Engineer: What is the target?

Analyst: EngB, a probable GTP-binding protein from bacteria. The site spans a strand, neighboring loops and a short helix. Every structure and binding effect here is a computed prediction, not a laboratory measurement.

Engineer: The target sequence is: MKIKSALFATSSPSLAACPRAVLPEFAFIGRSNVGKSSLLNLLAEKKDLALVSDLPGKTKLINFFTINNTWSLVDLPGYGYAKVSKTDRIEFNTAVRDYLSQRPTLQRVFALIDSRLPPQEMDLKFVHWLGTNEIPFALVFTKVDKQAAQHTRNAMEKFKQAMAKSTDAQPPIFATSTTTKTGRSELLAFIAQSLTTHKQTNPFTAPRMMSETSRETVVDPEDGDELE

Our first baseline is this 90-residue minibinder: SLEEIIEEELLPFFEEEYEFMTKNLKNISEDNIENVAQKIAGMAVGEYLLQKIKEGEPITEELLEITQKLQLKYTPIIIEKLREYVRERQ

Folding the sequences together gives this model.
């Protein structure tokens, strides 16, 4: 997928405040300092797409970016962040939980895992919750250039083994580095394939035959990057 | 009108976010002005809606429509302020 435009759309404090669910959405989440902002900037080929999202003291909102006018990149607050209430202090942010479980246009959640670390309990709990709730997800191992390739393969295998103790999910797995640009093309190709499947399914499965979004679209005019 | 009340309440949020971004981002340039302005406007509205939730107010369709309209109204104004900001540093 070639990126022709990547623009910030809005920030939302809750599911109820999210924009109308029109475009297919791909969400990114991980623990603090996993490299999420750097990965989002790499995917969009923009240095500052995910600006200030990690600054101390800044409120962590759900951030929507419109990519090529055909899909939304969704930047979710991490699951180590508890700002909303005492009941969420150790658990997932309520806005994030509601978004992930109820957002109708969400196509995939990319859970970012630091490849340098052994399996972390917060990552495993999050992935278990995704599997239990049948939320489609993928694993993205970050910072793979910081150690030997064998260490990265071992980290992936250890995480898969730990995950298998609590879920039967078999998610797609990606290895990425923002320094070497490893994994960018693979992630964008996965998203592009998902968009093609969604576009074909949506026009054919919507009883009212949507007049707008996928709506307009056995012939979606927003597929410009595939036509170049 | 409700829109005028909301606009008056939102203005401080736009100003605070503009100040925060210009103080904390060192690489604002012609290449990213539109994205920075959209982020200022969108985050200001997001913070405003968060404050309404904390005050116990429901997020109604009308509130969302008005804040979206105001976000679009102020984005070009913020773009022009950022262009001036960038020119003054050249």

How does the design with E47S, in binder helix 2, fare?

Analyst: It is predicted to be harmless, and the baseline stays. E47 lies against target T59 and hydrogen-bonds to it, whereas serine only grazes target L61. That bond appears dispensable here.

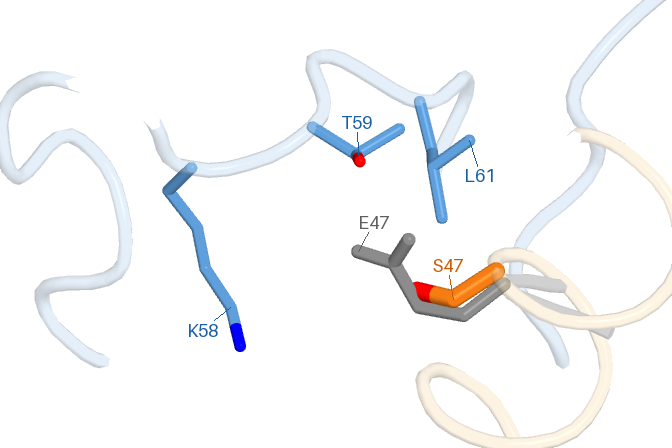
E47S near target K58, T59 and L61, with the old side chain gray, the new one orange and target residues blue. In every panel, a dashed line is a polar contact in that particular model; a bond that most other predictions lack is treated as absent in the text.

Engineer: What about G42N, also in helix 2?

Analyst: The predicted effect is strongly negative. G42 sits just against target F8, T10 and S11, and with asparagine no reliable binding pose emerges. Glycine probably allows a close approach that a side chain obstructs.

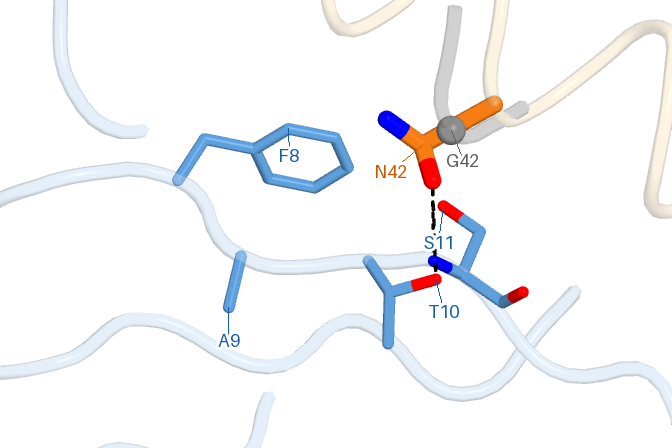
G42N beside target F8, A9, T10 and S11.

Engineer: And M43I/Q71W?

Analyst: That design underperforms badly in silico. Binder M43 rested on target K58, while Q71, in helix 3, hydrogen-bonded to target T10 and the A9 backbone. Tryptophan is unlikely to reproduce those bonds, but without a dependable pose, neither replacement can be singled out.

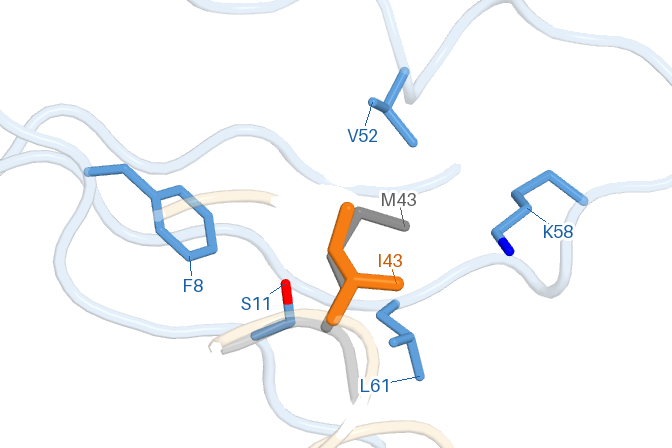
M43I with target F8, S11, V52, K58 and L61.

Engineer: What happens with Q38I/L50V in helix 2?

Analyst: It is predicted to be very damaging. Isoleucine still meets target F8, and valine still meets P13 and T59. Elsewhere, binder M43 loses its packing with K58, and E47 with T59. These beta-branched residues may suit the helix poorly, though the contacts hardly explain so large a drop.

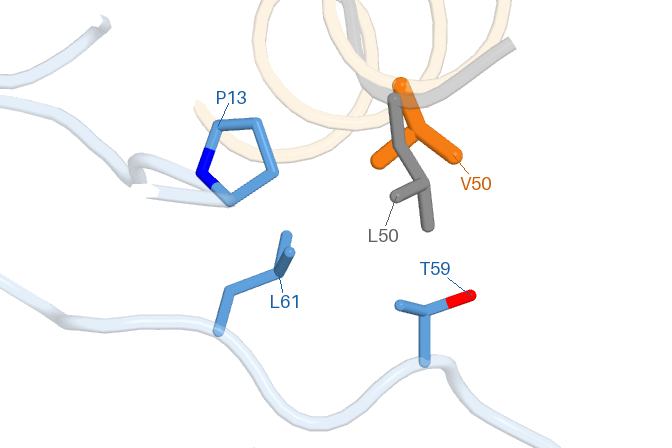
L50V facing target P13, T59 and L61.

Engineer: How about L25A/G46N?

Analyst: The pair is predicted to be severely harmful, leaving no trustworthy pose. Binder loop residue L25 covered target L51 and V52, and G46 in helix 2 skimmed S11, P13 and L61. Lost hydrophobic cover, crowding at the glycine, or both could be responsible.

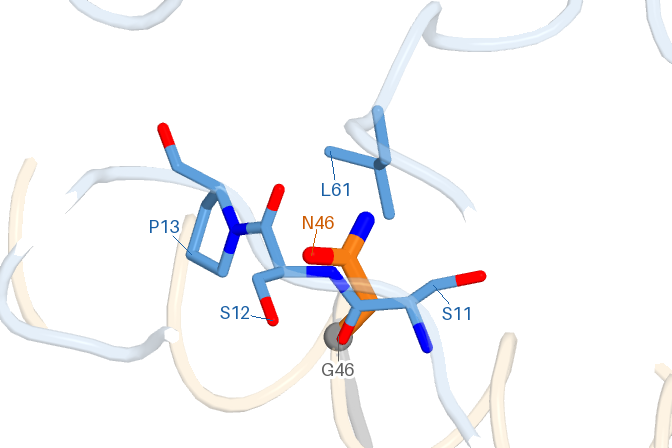
G46N laid onto the earlier design's pose, near target S11, S12, P13 and L61.

Engineer: Suppose G42N comes with M21F, in helix 1?

Analyst: The predicted effect is heavily negative. N42 contacts target F8 and hydrogen-bonds to S11, but F21 has no stable contact where methionine met V52. Binder Q71 also loses its bond to the A9 backbone, and E47 and I53 lose packing. Asparagine may wedge the surfaces apart, consistent with its result alone.

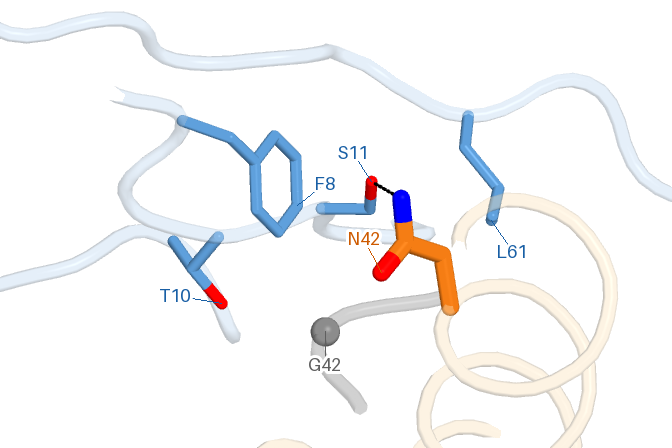
G42N among target F8, T10, S11 and L61.

Engineer: What does N24F/Q38Y do?

Analyst: It underperforms in silico. F24, in helix 1, settles onto target L55, which asparagine only brushed, and Y38 keeps the F8 contact. However, binder M43 comes away from K58. Extra aromatic surface brings no net benefit in this pair.

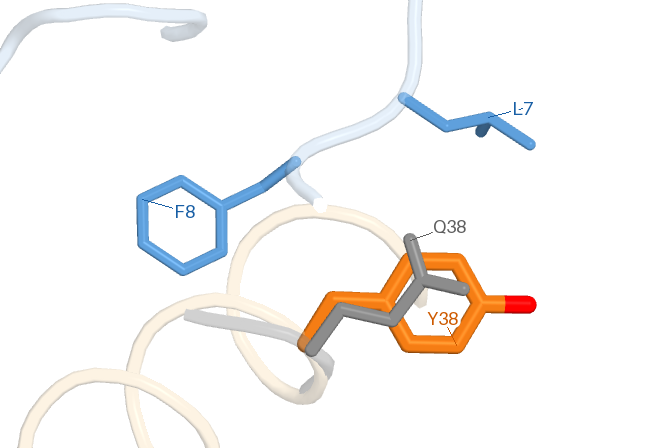
Q38Y next to target L7 and F8.

Engineer: And G42L/I53S?

Analyst: It is predicted to be highly damaging, with no credible pose. Leucine adds bulk by the target strand, while serine removes the hydrophobic helix 2 side chain that met target P13. Crowding at 42 would fit the asparagine designs, though I53S may contribute.

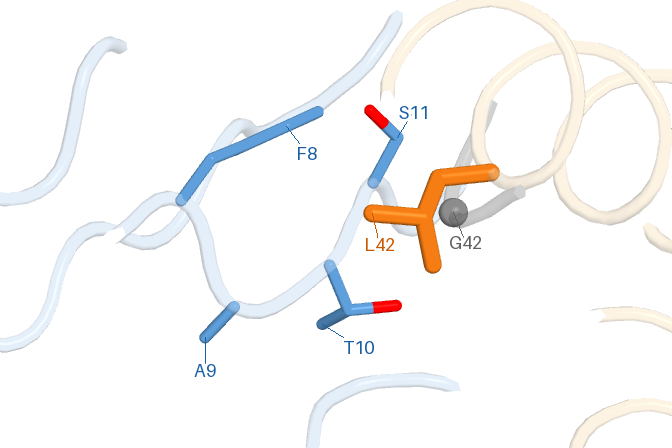
G42L beside target F8, A9, T10 and S11.

Engineer: What is the prediction for Q38M/E65D?

Analyst: The pair is predicted to be helpful and becomes the baseline. Glutamine touched target F8, and flexible, nonpolar methionine reaches L7 too. Binder N35 gains contact with L7 and a hydrogen bond to the A6 backbone. Position 65, in helix 3, has no consistent target contact before or after, so methionine is the likelier cause, although it is not isolated.

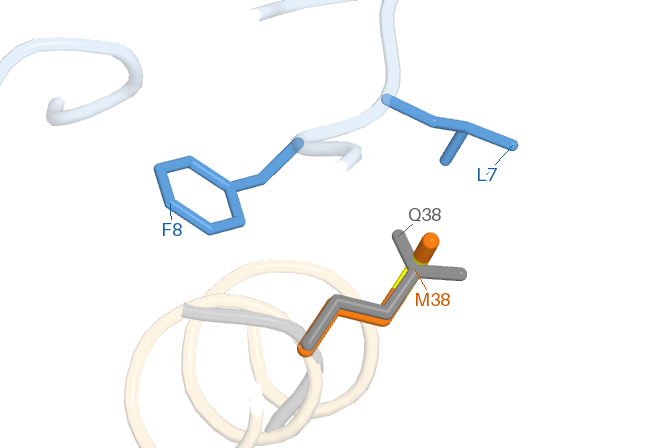
Q38M alongside target L7 and F8.

Engineer: What about K39Q in helix 2?

Analyst: It outperforms the baseline in silico and is carried forward. Glutamine keeps lysine's F8 contact and hydrogen bond to the target L49 backbone, but lets go of L51. Binder N35 trades its contacts around A6, L7 and F8 for a bond to the D48 backbone, N32 bonds to D48, and L25 reaches L55. A neutral amide may suit this largely hydrophobic patch better than a charge.

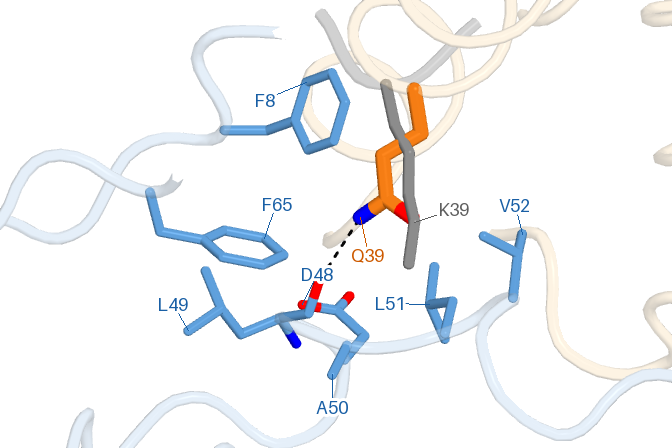
K39Q with target F8, D48, L49, A50, L51, V52 and F65.

Engineer: How does N35Y/E61W compare?

Analyst: It is predicted to be harmful. In helix 2, Y35 spreads across target L7, F8, K46, D48, L49 and L51, bonding to the backbone of L49 instead of D48. In helix 3, W61 covers P19 and R20, where glutamate only skirted R20. Yet binder N24 and L25 leave L55, and E47 loses its T59 bond. The large rings may gain local contact by shifting the rest of the binder.

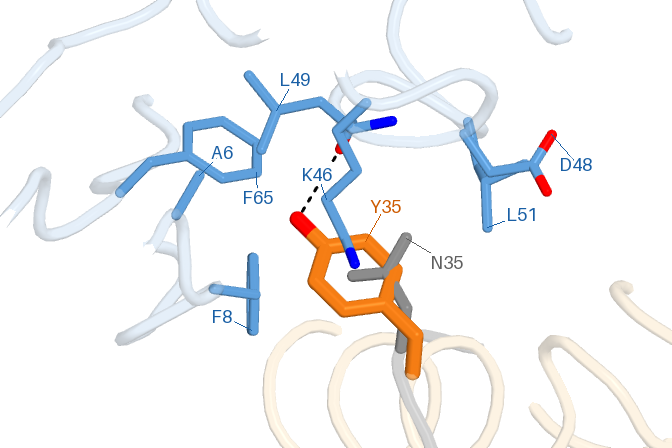
N35Y near target A6, F8, K46, D48, L49, L51 and F65.

Engineer: And L50F/L64F?

Analyst: The predicted effect is negative. F50 keeps target P13 and adds T59, while F64, in helix 3, stays on A17. But binder loop residue I59 loses A16 and A17, and L25 loses L55. The added bulk may lift neighbors off the target.

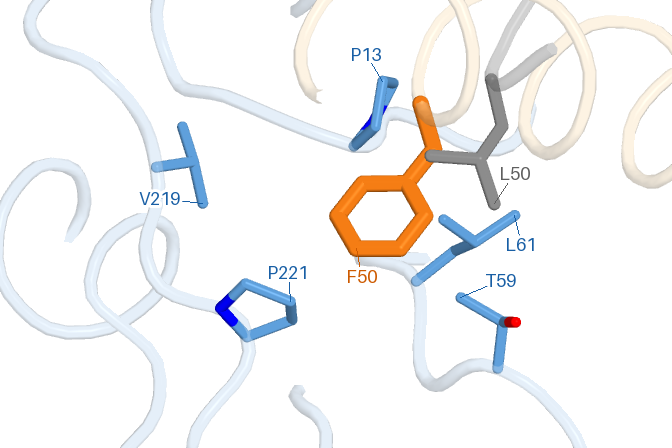
L50F with target P13, T59, L61, V219 and P221.

Engineer: What about L64V alone?

Analyst: It is predicted to be tolerated, leaving the baseline unchanged. Leucine leaned on target A17, whereas the shorter valine only skims A16, A17 and C18. Binder N24 and E47 also lose some packing. A snug fit at 64 seems optional.

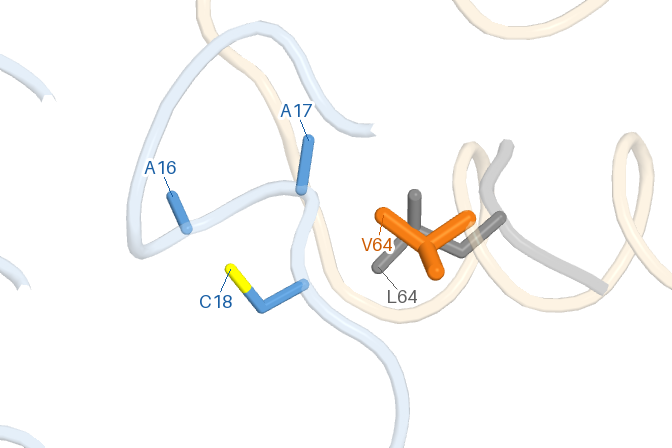
L64V by target A16, A17 and C18.

Engineer: What does Q39N change?

Analyst: This design underperforms by a wide margin in silico. Asparagine touches target F8 and L51 but lacks glutamine's bond to the L49 backbone. Binder E47 leaves T59 and L25 leaves L55, despite new contacts elsewhere. Lysine and glutamine both make that backbone bond, so asparagine is probably too short.

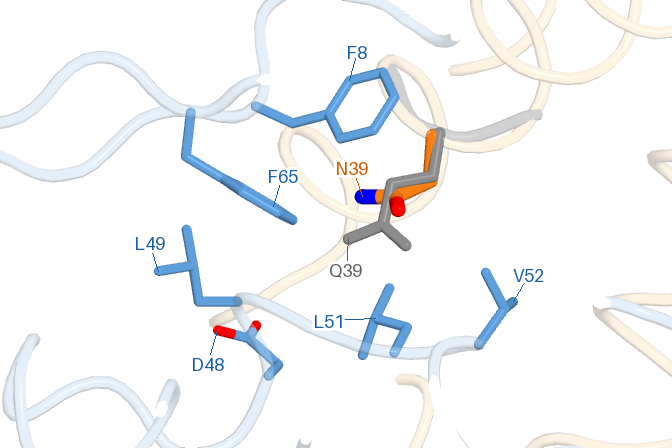
Q39N amid target F8, D48, L49, L51, V52 and F65.

Engineer: And M21F/M43H?

Analyst: It is predicted to be advantageous and becomes the baseline. Both methionines contacted target V52, and both replacements still do. H43 also nestles against S11 and K58 and hydrogen-bonds to S11 and N63, while binder Q39 picks up L51. Histidine's polar ring plausibly satisfies groups that methionine could not, though the pair alone cannot assign credit.

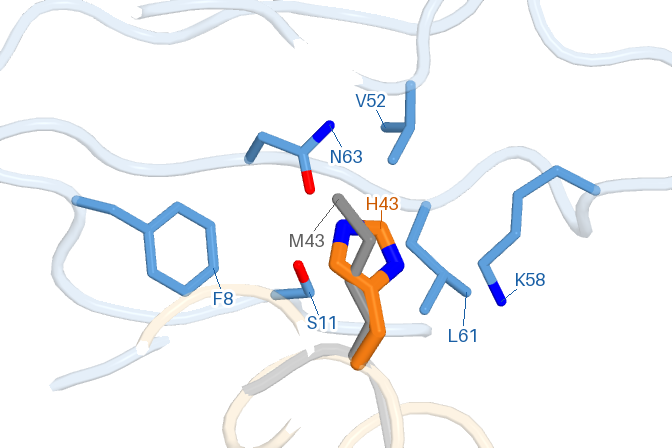
M43H surrounded by target F8, S11, V52, K58, L61 and N63.

Engineer: What happens with F21L?

Analyst: The predicted effect is neutral, so F21 stays. Leucine meets target V52 just as phenylalanine does. The aromatic ring therefore seems unnecessary, which points toward H43 as the source of the preceding gain.

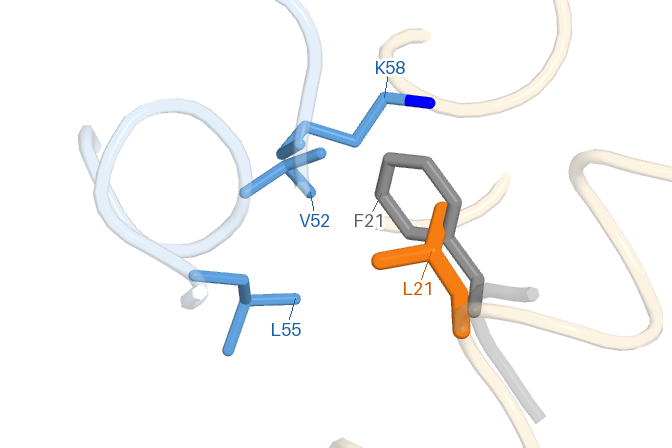
F21L near target V52, L55 and K58.

Engineer: Which design comes out best overall?

Analyst: The one carrying M21F/Q38M/K39Q/M43H/E65D. It far outperforms the start in silico, with a confidently modelled interface.

Its sequence is: SLEEIIEEELLPFFEEEYEFFTKNLKNISEDNIENVAMQIAGHAVGEYLLQKIKEGEPITEELLDITQKLQLKYTPIIIEKLREYVRERQ

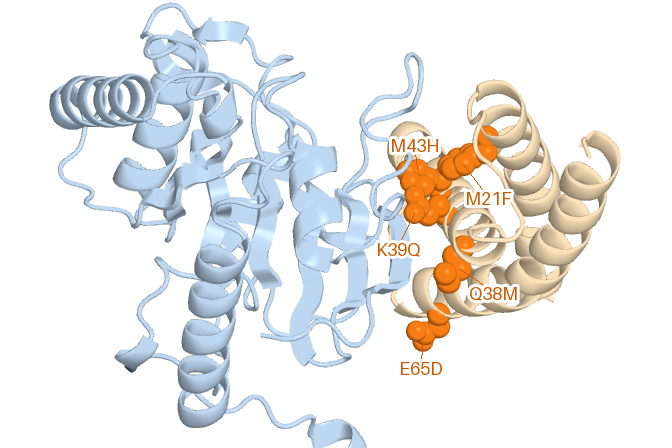
The final complex, with the target pale blue, the binder pale orange and side chains that differ from the start as orange spheres.

Engineer: So what does this target want from a binder?

Analyst: The predictions favor a closely seated helix 2. Keep glycine at binder 42 and, less certainly, 46. Use methionine at 38 against target F8, glutamine at 39 to reach the L49 backbone, and histidine at 43 for S11 and N63. Phenylalanine or leucine at 21 covers V52.

Around that center, the modelled interface has hydrophobic binder residues F20 and L25 on target L55, L49, L50 and I53 on P13, and I59 on A16 and A17. Binder amides N32 and N35 bond to D48, and Q71 to A9 and T10. Acidic E17 and E47 pair with target K58, and E61 and D65 with R20, though these salt bridges are not shown to be essential. Positions 47 and 64 each tolerate a smaller residue.

The predictions argue against bulk at 42, shortening 39 and, on evidence from paired replacements, large aromatics at 35, 38, 50, 61 or 64. Extra local contact is a poor bargain when the rest of the interface loosens.